Biochemist: The starting design is a 68-residue minibinder: MSQEDELYDSLERRYGPFIDGEYGDNGLELFAAFILGDDDMDPALAASAAAPTFALFALLINEYRRSR

Its target is a bacterial DUF1572 domain-containing protein: MDVGNEYLRIVLERFKSVKILGDKTLNQLSEEEIHWNYNSQSNSVAIIVKHLSGNMTSRWSDFLTSDGEKNDRNRDEEFIDDIATKAELITVWEKGWNVLIDTLTDLKEQDLLKKITIRGESHFVLEAIERQMAHYAYHVGQIVYIGKQLKDSEWESLSIPKGKSEDYLKEMLEKHQEK

This is the structural model for those sequences.
Amino acid sequence: MDVGNEYLRIVLERFKSVKILGDKTLNQLSEEEIHWNYNSQSNSVAIIVKHLSGNMTSRWSDFLTSDGEKNDRNRDEEFIDDIATKAELITVWEKGWNVLIDTLTDLKEQDLLKKITIRGESHFVLEAIERQMAHYAYHVGQIVYIGKQLKDSEWESLSIPKGKSEDYLKEMLEKHQEK
Amino acid sequence: MSQEDELYDSLERRYGPFIDGEYGDNGLELFAAFILGDDDMDPALAASAAAPTFALFALLINEYRRSR
């Protein structure tokens, strides 16, 4: 097994794992909550989703053959909250992730050391993948944090519940033993 | 020069200054701002999200330097 193929398998799983955290958070939010923001310096979940989807579409469409900053991208529009419904928000969310996931699924290990450009600056494919993982993890972290603030006692934990680290460890050890 | 050597040379030139402390204590935060490229970022969250990438690039650069 070549390390390049294993890298592509693992990184796709990493992106999907980050997406799932966002999925679970968005599913908990009401029609009103997706538009909430704390102050003028913060973005709503709806705006963050628009920005993520715009970025993903721009970076990953025709990935190996076009610049990662498409001429028709309107980045400023991404920060205008014009999402009408939660159903529309989910459509926008899924659109960006589908472009990314389809692109990564089609990459071959031989592509990892090829070069692409982003705003004219040359990057290795491997480098570009790792940079975008950081970017999307950042924004999904924002979404989760906002969701926890809004839901408070109604928040459904996405990981180890607060104060339950030892219980989780015991559960996982038992799960991976015989029986 | 192999493609792997070109990768290491590119990473060193582009990211070496952040790793070598040329930006002082703010190296990780400035690295995060550089690679994420978003306006008005939350510095601590951005740094936390970028830390694995920073560590990976630092490891690759330092191993490359050691092998020379």

How does it sit?

Structural biologist: The binder's first helix meets target Leu113, Phe124 and Glu127. Its second helix and the following loop reach Arg131 and a histidine cluster, and its third helix lies against Glu130 and Tyr138. All structures and binding outcomes here are computed, not measured.

Biochemist: Binder Leu11 packs against target Glu127, and Leu36 against Ala134, His135 and Tyr138. Should I expect Leu11Phe with Leu36Lys to boost binding?

Structural biologist: No, expect a steep decline, with no reliable pose. Added bulk or a buried charge could be responsible.

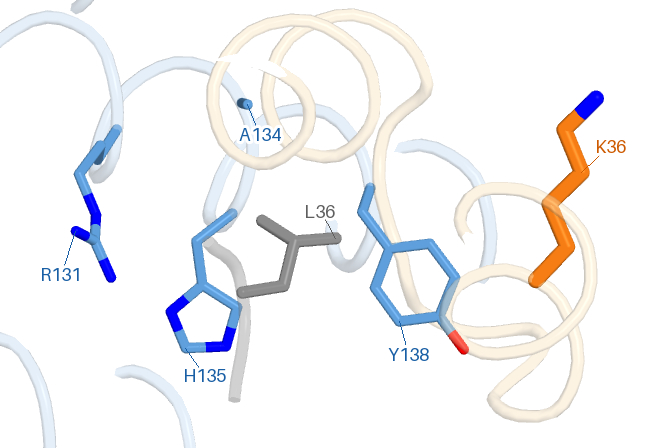
Leu36Lys overlaid on the earlier pose near target Ala134, His135 and Tyr138, with the old side chain gray, the new orange and target residues blue. Dashes in these pictures mark polar contacts in a single prediction; only those that persist from model to model count as bonds in the text.

Biochemist: Ala50 grazes target Ala134, while Phe57 rests on Glu127 and Glu130. Does Ala50Val with Phe57Leu loosen the hold?

Structural biologist: Yes, the predicted hold is greatly reduced, and the placement uncertain. Valine may crowd the site, or leucine cover too little.

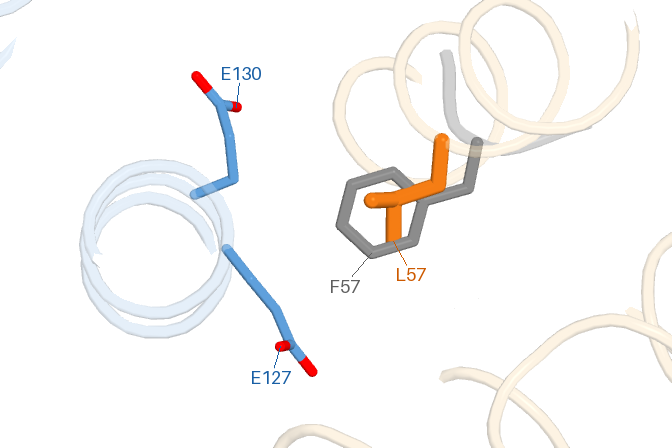
Phe57Leu beside target Glu127 and Glu130.

Biochemist: Leu7 contacts target Leu113 and Phe124. Is the effect of Leu7Tyr with Ala50Thr positive, negative or null?

Structural biologist: Strongly negative in the prediction, without a settled pose. The hydroxyl may suit that greasy patch poorly, or position 50 may lack room for branching.

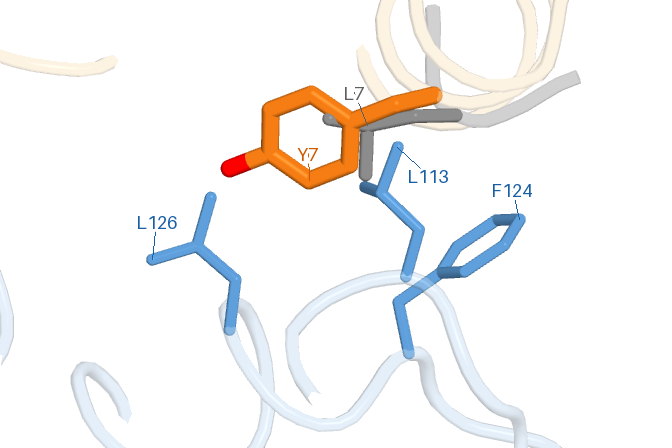
Leu7Tyr near target Leu113, Phe124 and Leu126.

Biochemist: Asp38 hydrogen-bonds to target His51, His135 and His139 and pairs with Arg75; Leu45 touches Tyr138 and Gln142. Is binding diminished by Asp38Glu with Leu45Met?

Structural biologist: No, predicted binding is about the same, and neither is kept. Glutamate preserves those contacts and methionine adds target Gly141, perhaps offsetting binder Asp39's lost salt bridge to Arg75.

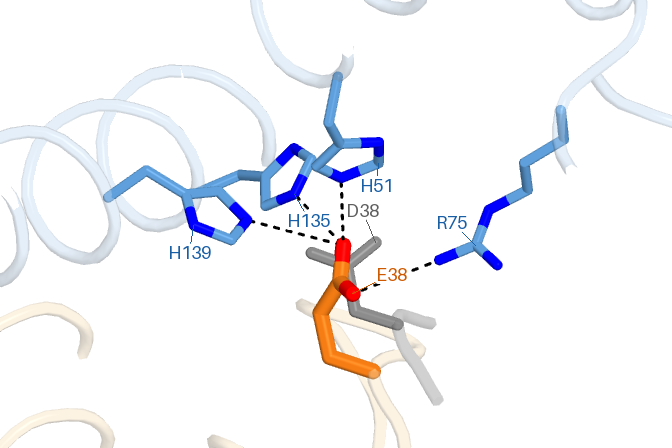
Asp38Glu among target His51, Arg75, His135 and His139.

Biochemist: Met41 leans on target Tyr138. Should Asp38Glu with Met41Leu boost binding?

Structural biologist: Yes, a boost is predicted, making this the best design so far. Glu38 keeps the histidines, though both salt bridges to target Arg75 disappear here. Leu41 stays on Tyr138, where a less flexible hydrocarbon may settle better.

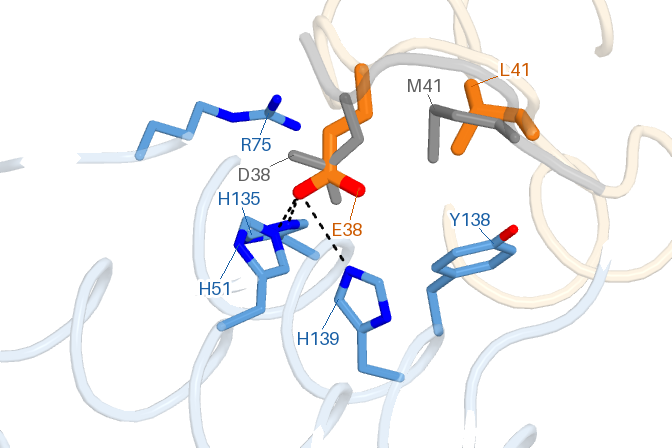
Asp38Glu and Met41Leu with target His51, Arg75, His135, Tyr138 and His139.

Biochemist: Leu41 and Ala49 both touch target Tyr138, and Ala49 also Ala137. Does Leu41Lys with Ala49Met weaken the hold?

Structural biologist: Yes, the modelled hold is reduced. Met49 keeps its partners, but Lys41 leaves the ring for target Gln41, and binder Glu38 loses hydrogen bonds to His51 and His135, suggesting a disturbed loop.

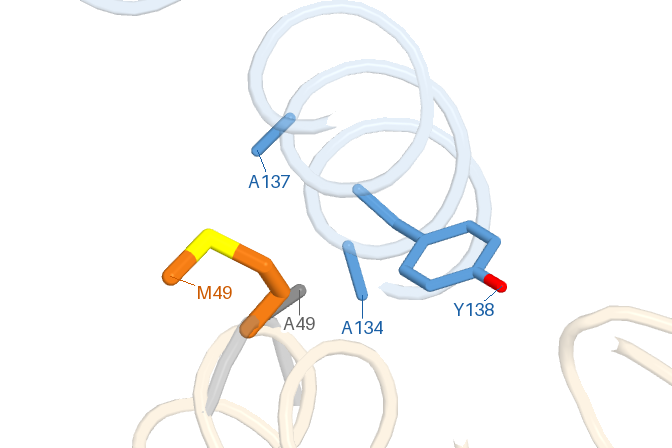
Ala49Met beside target Ala134, Ala137 and Tyr138.

Biochemist: Glu6 forms a salt bridge with target Lys115. What effect does Glu6Val have alongside Leu41Tyr, at the Tyr138 contact?

Structural biologist: A negative one, by prediction. Val6 trades the charge pair for packing on target Phe124, and Tyr41 only brushes Tyr138. Either loss could matter.

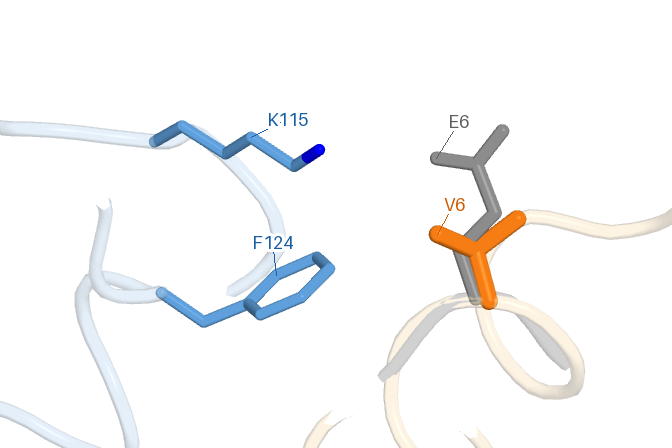
Glu6Val near target Lys115 and Phe124.

Biochemist: Arg14 pairs with target Glu121 and Glu127, and Tyr15 hydrogen-bonds to Glu127 and Arg131. Is binding diminished by Arg14Ile with Tyr15Val?

Structural biologist: Yes, sharply in the prediction, leaving no convincing pose. Hydrocarbon side chains cannot supply those polar bonds, which probably explains it.

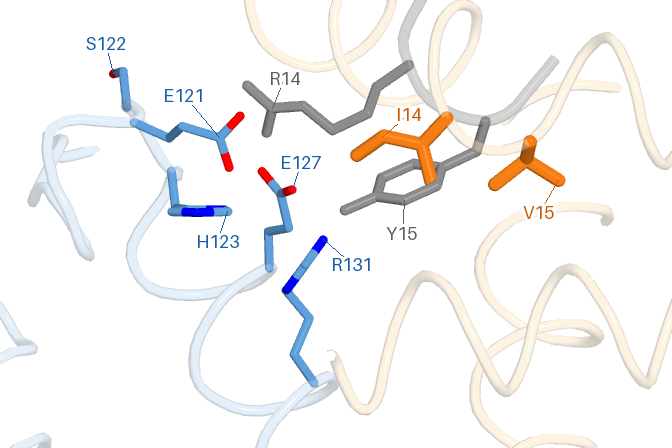
Arg14Ile and Tyr15Val near target Glu121, Glu127 and Arg131.

Biochemist: Leu36 spans target Ala134, His135 and Tyr138, while Asp40 skims Gln41 and Tyr138. Should Leu36Val with Asp40Glu improve binding?

Structural biologist: No, expect a decline. Glu40 remains peripheral, and Val36 reaches only His135, so it seems too short.

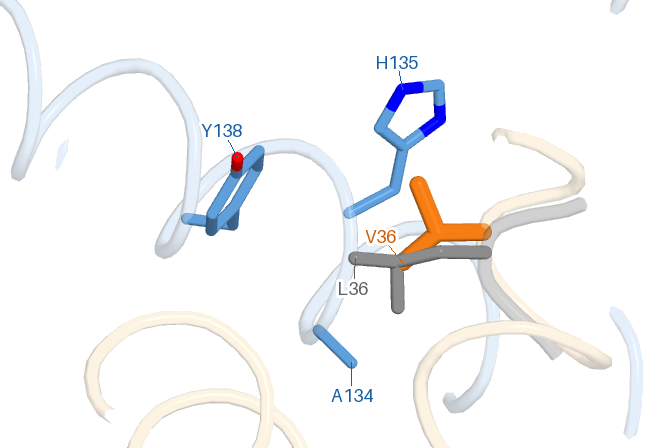
Leu36Val beside target Ala134, His135 and Tyr138.

Biochemist: Does Arg14Tyr, at the target's glutamate pair, loosen the hold when combined with Leu41Ala, at its Tyr138?

Structural biologist: Yes, the computed hold is far weaker, with no dependable placement. Losing both a positive charge and nonpolar cover is a plausible cause.

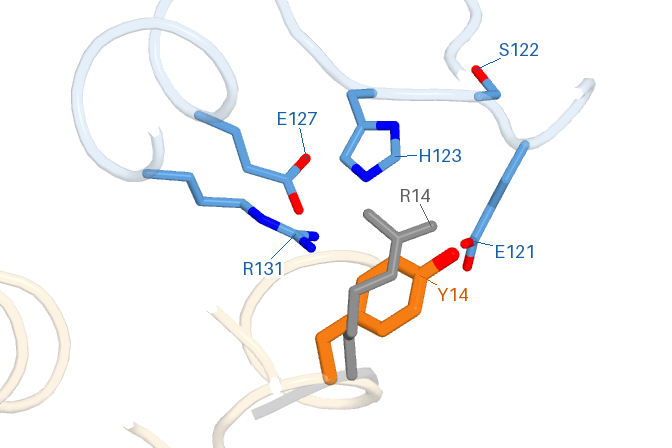
Arg14Tyr overlaid on the earlier pose near target Glu121, Glu127 and Arg131.

Biochemist: Take Arg14Glu at those glutamates, with Leu36Gln on the target's Ala134 patch. Positive, negative or null?

Structural biologist: Strongly negative, as modelled. Glu14 faces target Glu121 and Glu127, probably repelling them, while polar Gln36 retains only His135.

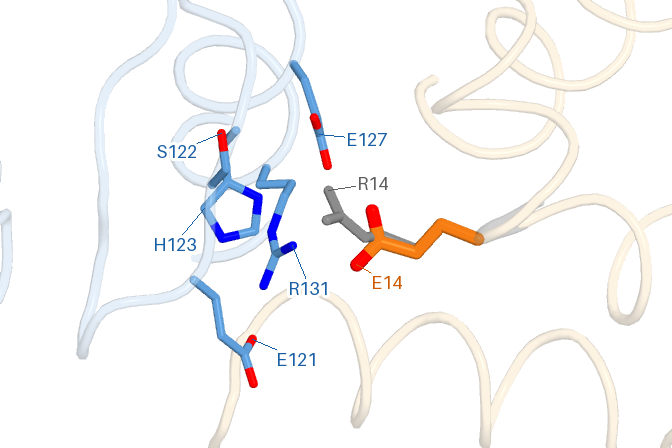
Arg14Glu facing target Glu121, Glu127 and Arg131.

Biochemist: Glu4 lightly touches target Leu113. Is binding diminished by Glu4Asp with Arg14Tyr and Leu36Tyr, at the same two sites?

Structural biologist: Yes, predicted binding falls steeply and the pose is unresolved. The salt bridges cannot form, and Tyr36 may be too bulky, but the causes are inseparable.

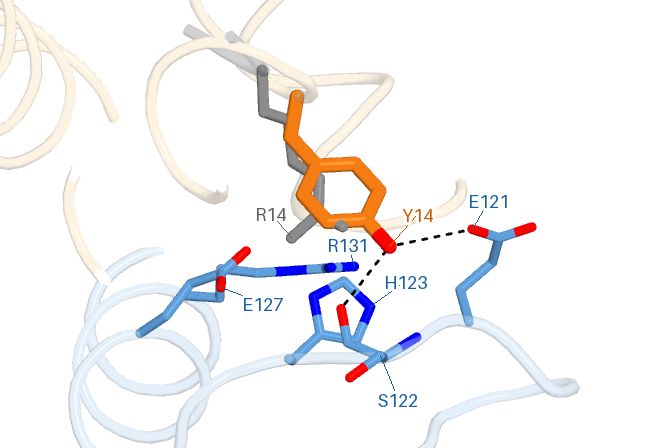
Arg14Tyr near target Glu121, Glu127 and Arg131.

Biochemist: Leu7 sits on target Leu113 and Phe124, and Phe34 grazes Arg131. Should I expect a boost from Leu7Phe with Phe34Asp?

Structural biologist: Yes, the prediction improves, and both carry forward. Phe7 keeps the same partners, while Asp34 gains a salt bridge and backbone hydrogen bond to Arg131. Both plausibly suit their surroundings, so neither gets sole credit.

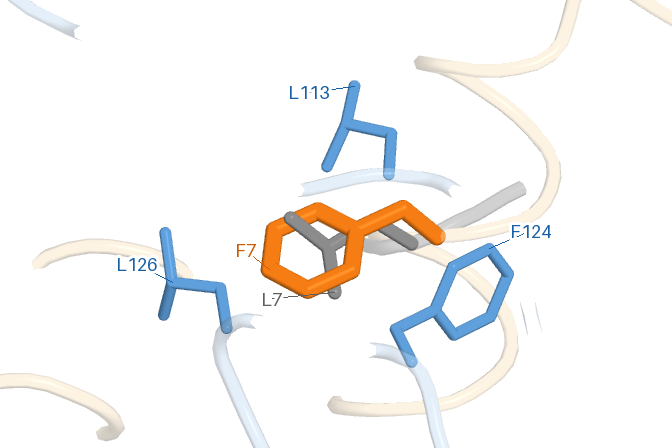
Leu7Phe against target Leu113, Phe124 and Leu126.

Biochemist: Gly16 and Phe54 have no steady target partners; Leu36 has its usual ones. Do Gly16Ala, Leu36Met and Phe54Tyr reduce the hold?

Structural biologist: No, the predicted hold becomes firmer, and all are kept. Met36 still covers target Ala134, His135 and Tyr138, and the others remain off the interface. Contacts don't explain the gain, though alanine may steady the first helix.

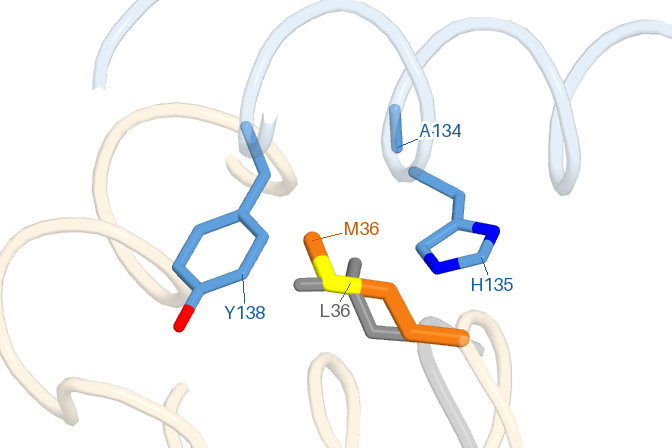
Leu36Met against target Ala134, His135 and Tyr138.

Biochemist: Tyr15 bridges target Glu127 and Arg131, and Leu41 covers Tyr138. What is the effect of Tyr15Trp with Leu41Ile?

Structural biologist: Strongly negative in the model. Ile41 still meets Tyr138, but Trp15 bonds only to Glu127, and binder Asp34 loses Arg131. Tyrosine's hydroxyl, able to donate and accept hydrogen bonds, may organize this network.

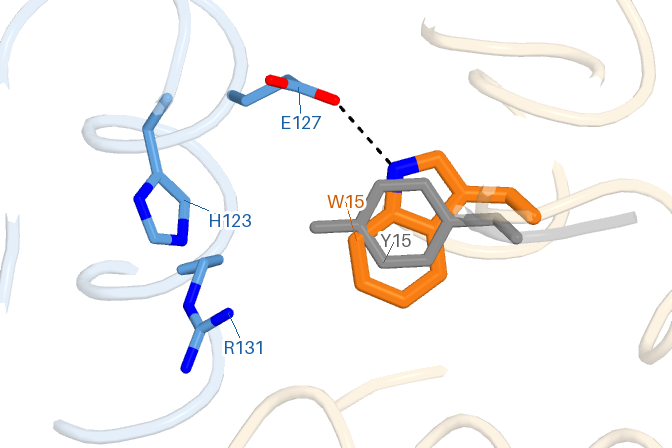
Tyr15Trp near target His123, Glu127 and Arg131.

Biochemist: Neither Leu30 nor Ser48 consistently touches the target. Is binding diminished by Leu30Ala with Ser48Asp?

Structural biologist: No, it is predicted to be enhanced, and this becomes the best design so far. Neither new residue makes a lasting contact, so any benefit is presumably indirect.

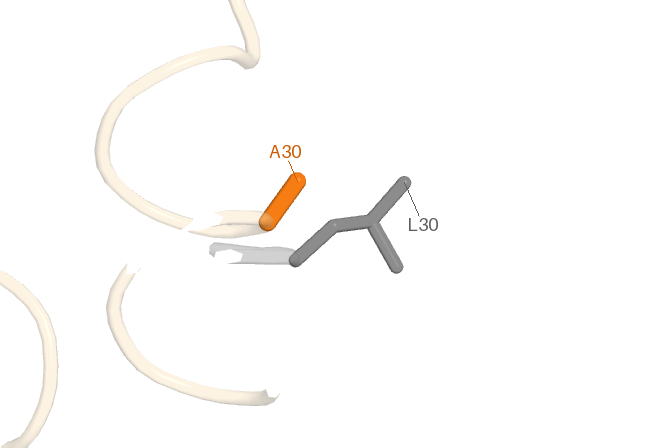
Leu30Ala, with no target residue close enough to draw.

Biochemist: Arg14 pairs with the target's glutamates, and Glu38 with its histidines and, in this design, Arg75. Should Arg14Lys with Glu38Lys boost binding?

Structural biologist: No, expect essentially no change; neither is kept. Lys14 preserves both salt bridges and bonds to target Ser122's backbone, while Lys38 disengages. The contacts leave unclear why that loss costs so little.

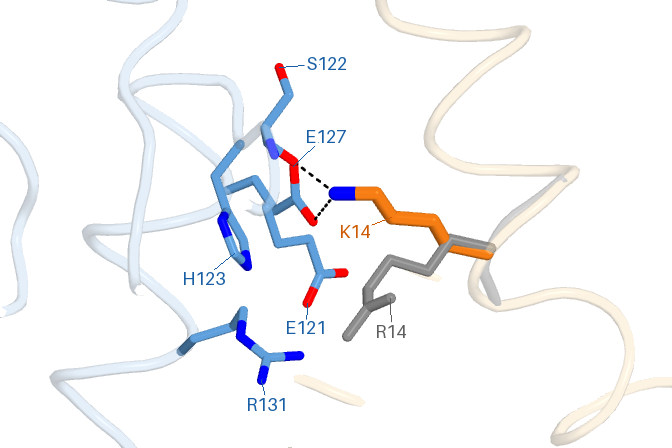
Arg14Lys near target Glu121, Ser122 and Glu127.

Biochemist: Does the hold weaken with Glu38Lys at the target's histidines, Ala49Arg at Ala137 and Tyr138, and Phe57Thr at Glu127 and Glu130?

Structural biologist: Yes, the predicted hold is much reduced, with no trustworthy pose. Since Lys38 was tolerated alongside Lys14, I suspect crowding by Arg49 or loss of the Phe57 ring.

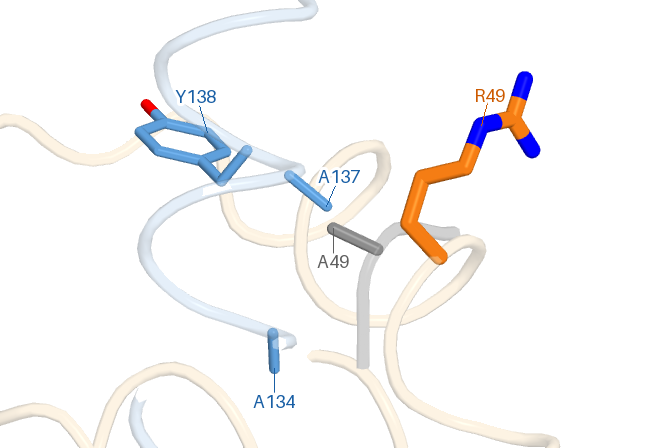
Ala49Arg overlaid on the earlier pose near target Ala134, Ala137 and Tyr138.

Biochemist: Which design is best overall?

Structural biologist: The one combining Leu7Phe, Gly16Ala, Leu30Ala, Phe34Asp, Leu36Met, Asp38Glu, Met41Leu, Ser48Asp and Phe54Tyr. It has a confidently modelled interface and far better predicted binding than the start: MSQEDEFYDSLERRYAPFIDGEYGDNGLEAFAADIMGEDDLDPALAADAAAPTYALFALLINEYRRSR

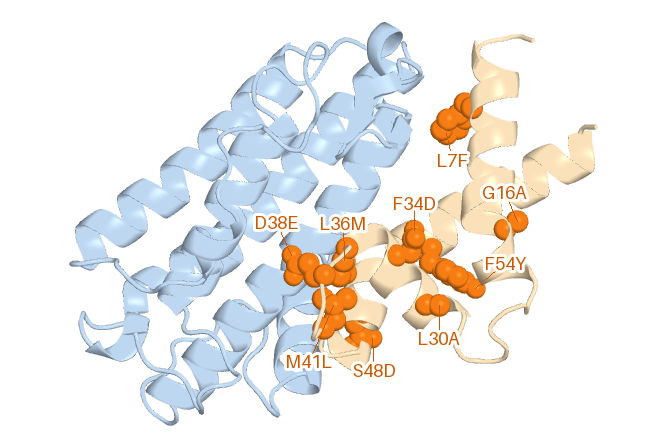
The final complex, target pale blue and binder pale orange, with changed side chains as orange spheres.

Biochemist: What does this target want from a binder?

Structural biologist: The predictions favor a positive charge at binder position 14 for target Glu121 and Glu127, tyrosine at 15 bridging Glu127 and Arg131, and aspartate at 34 for Arg131. Glu38 suits the histidines but appears dispensable.

They also favor nonpolar packing: phenylalanine at 7 on target Leu113 and Phe124, methionine or leucine at 36 across Ala134, His135 and Tyr138, leucine at 41 on Tyr138, and phenylalanine at 57 over Glu127 and Glu130.

Because replacements came in groups, the warnings are inferences: avoid neutral or acidic residues at 14, short or polar ones at 36, and anything larger than alanine at 49 and 50.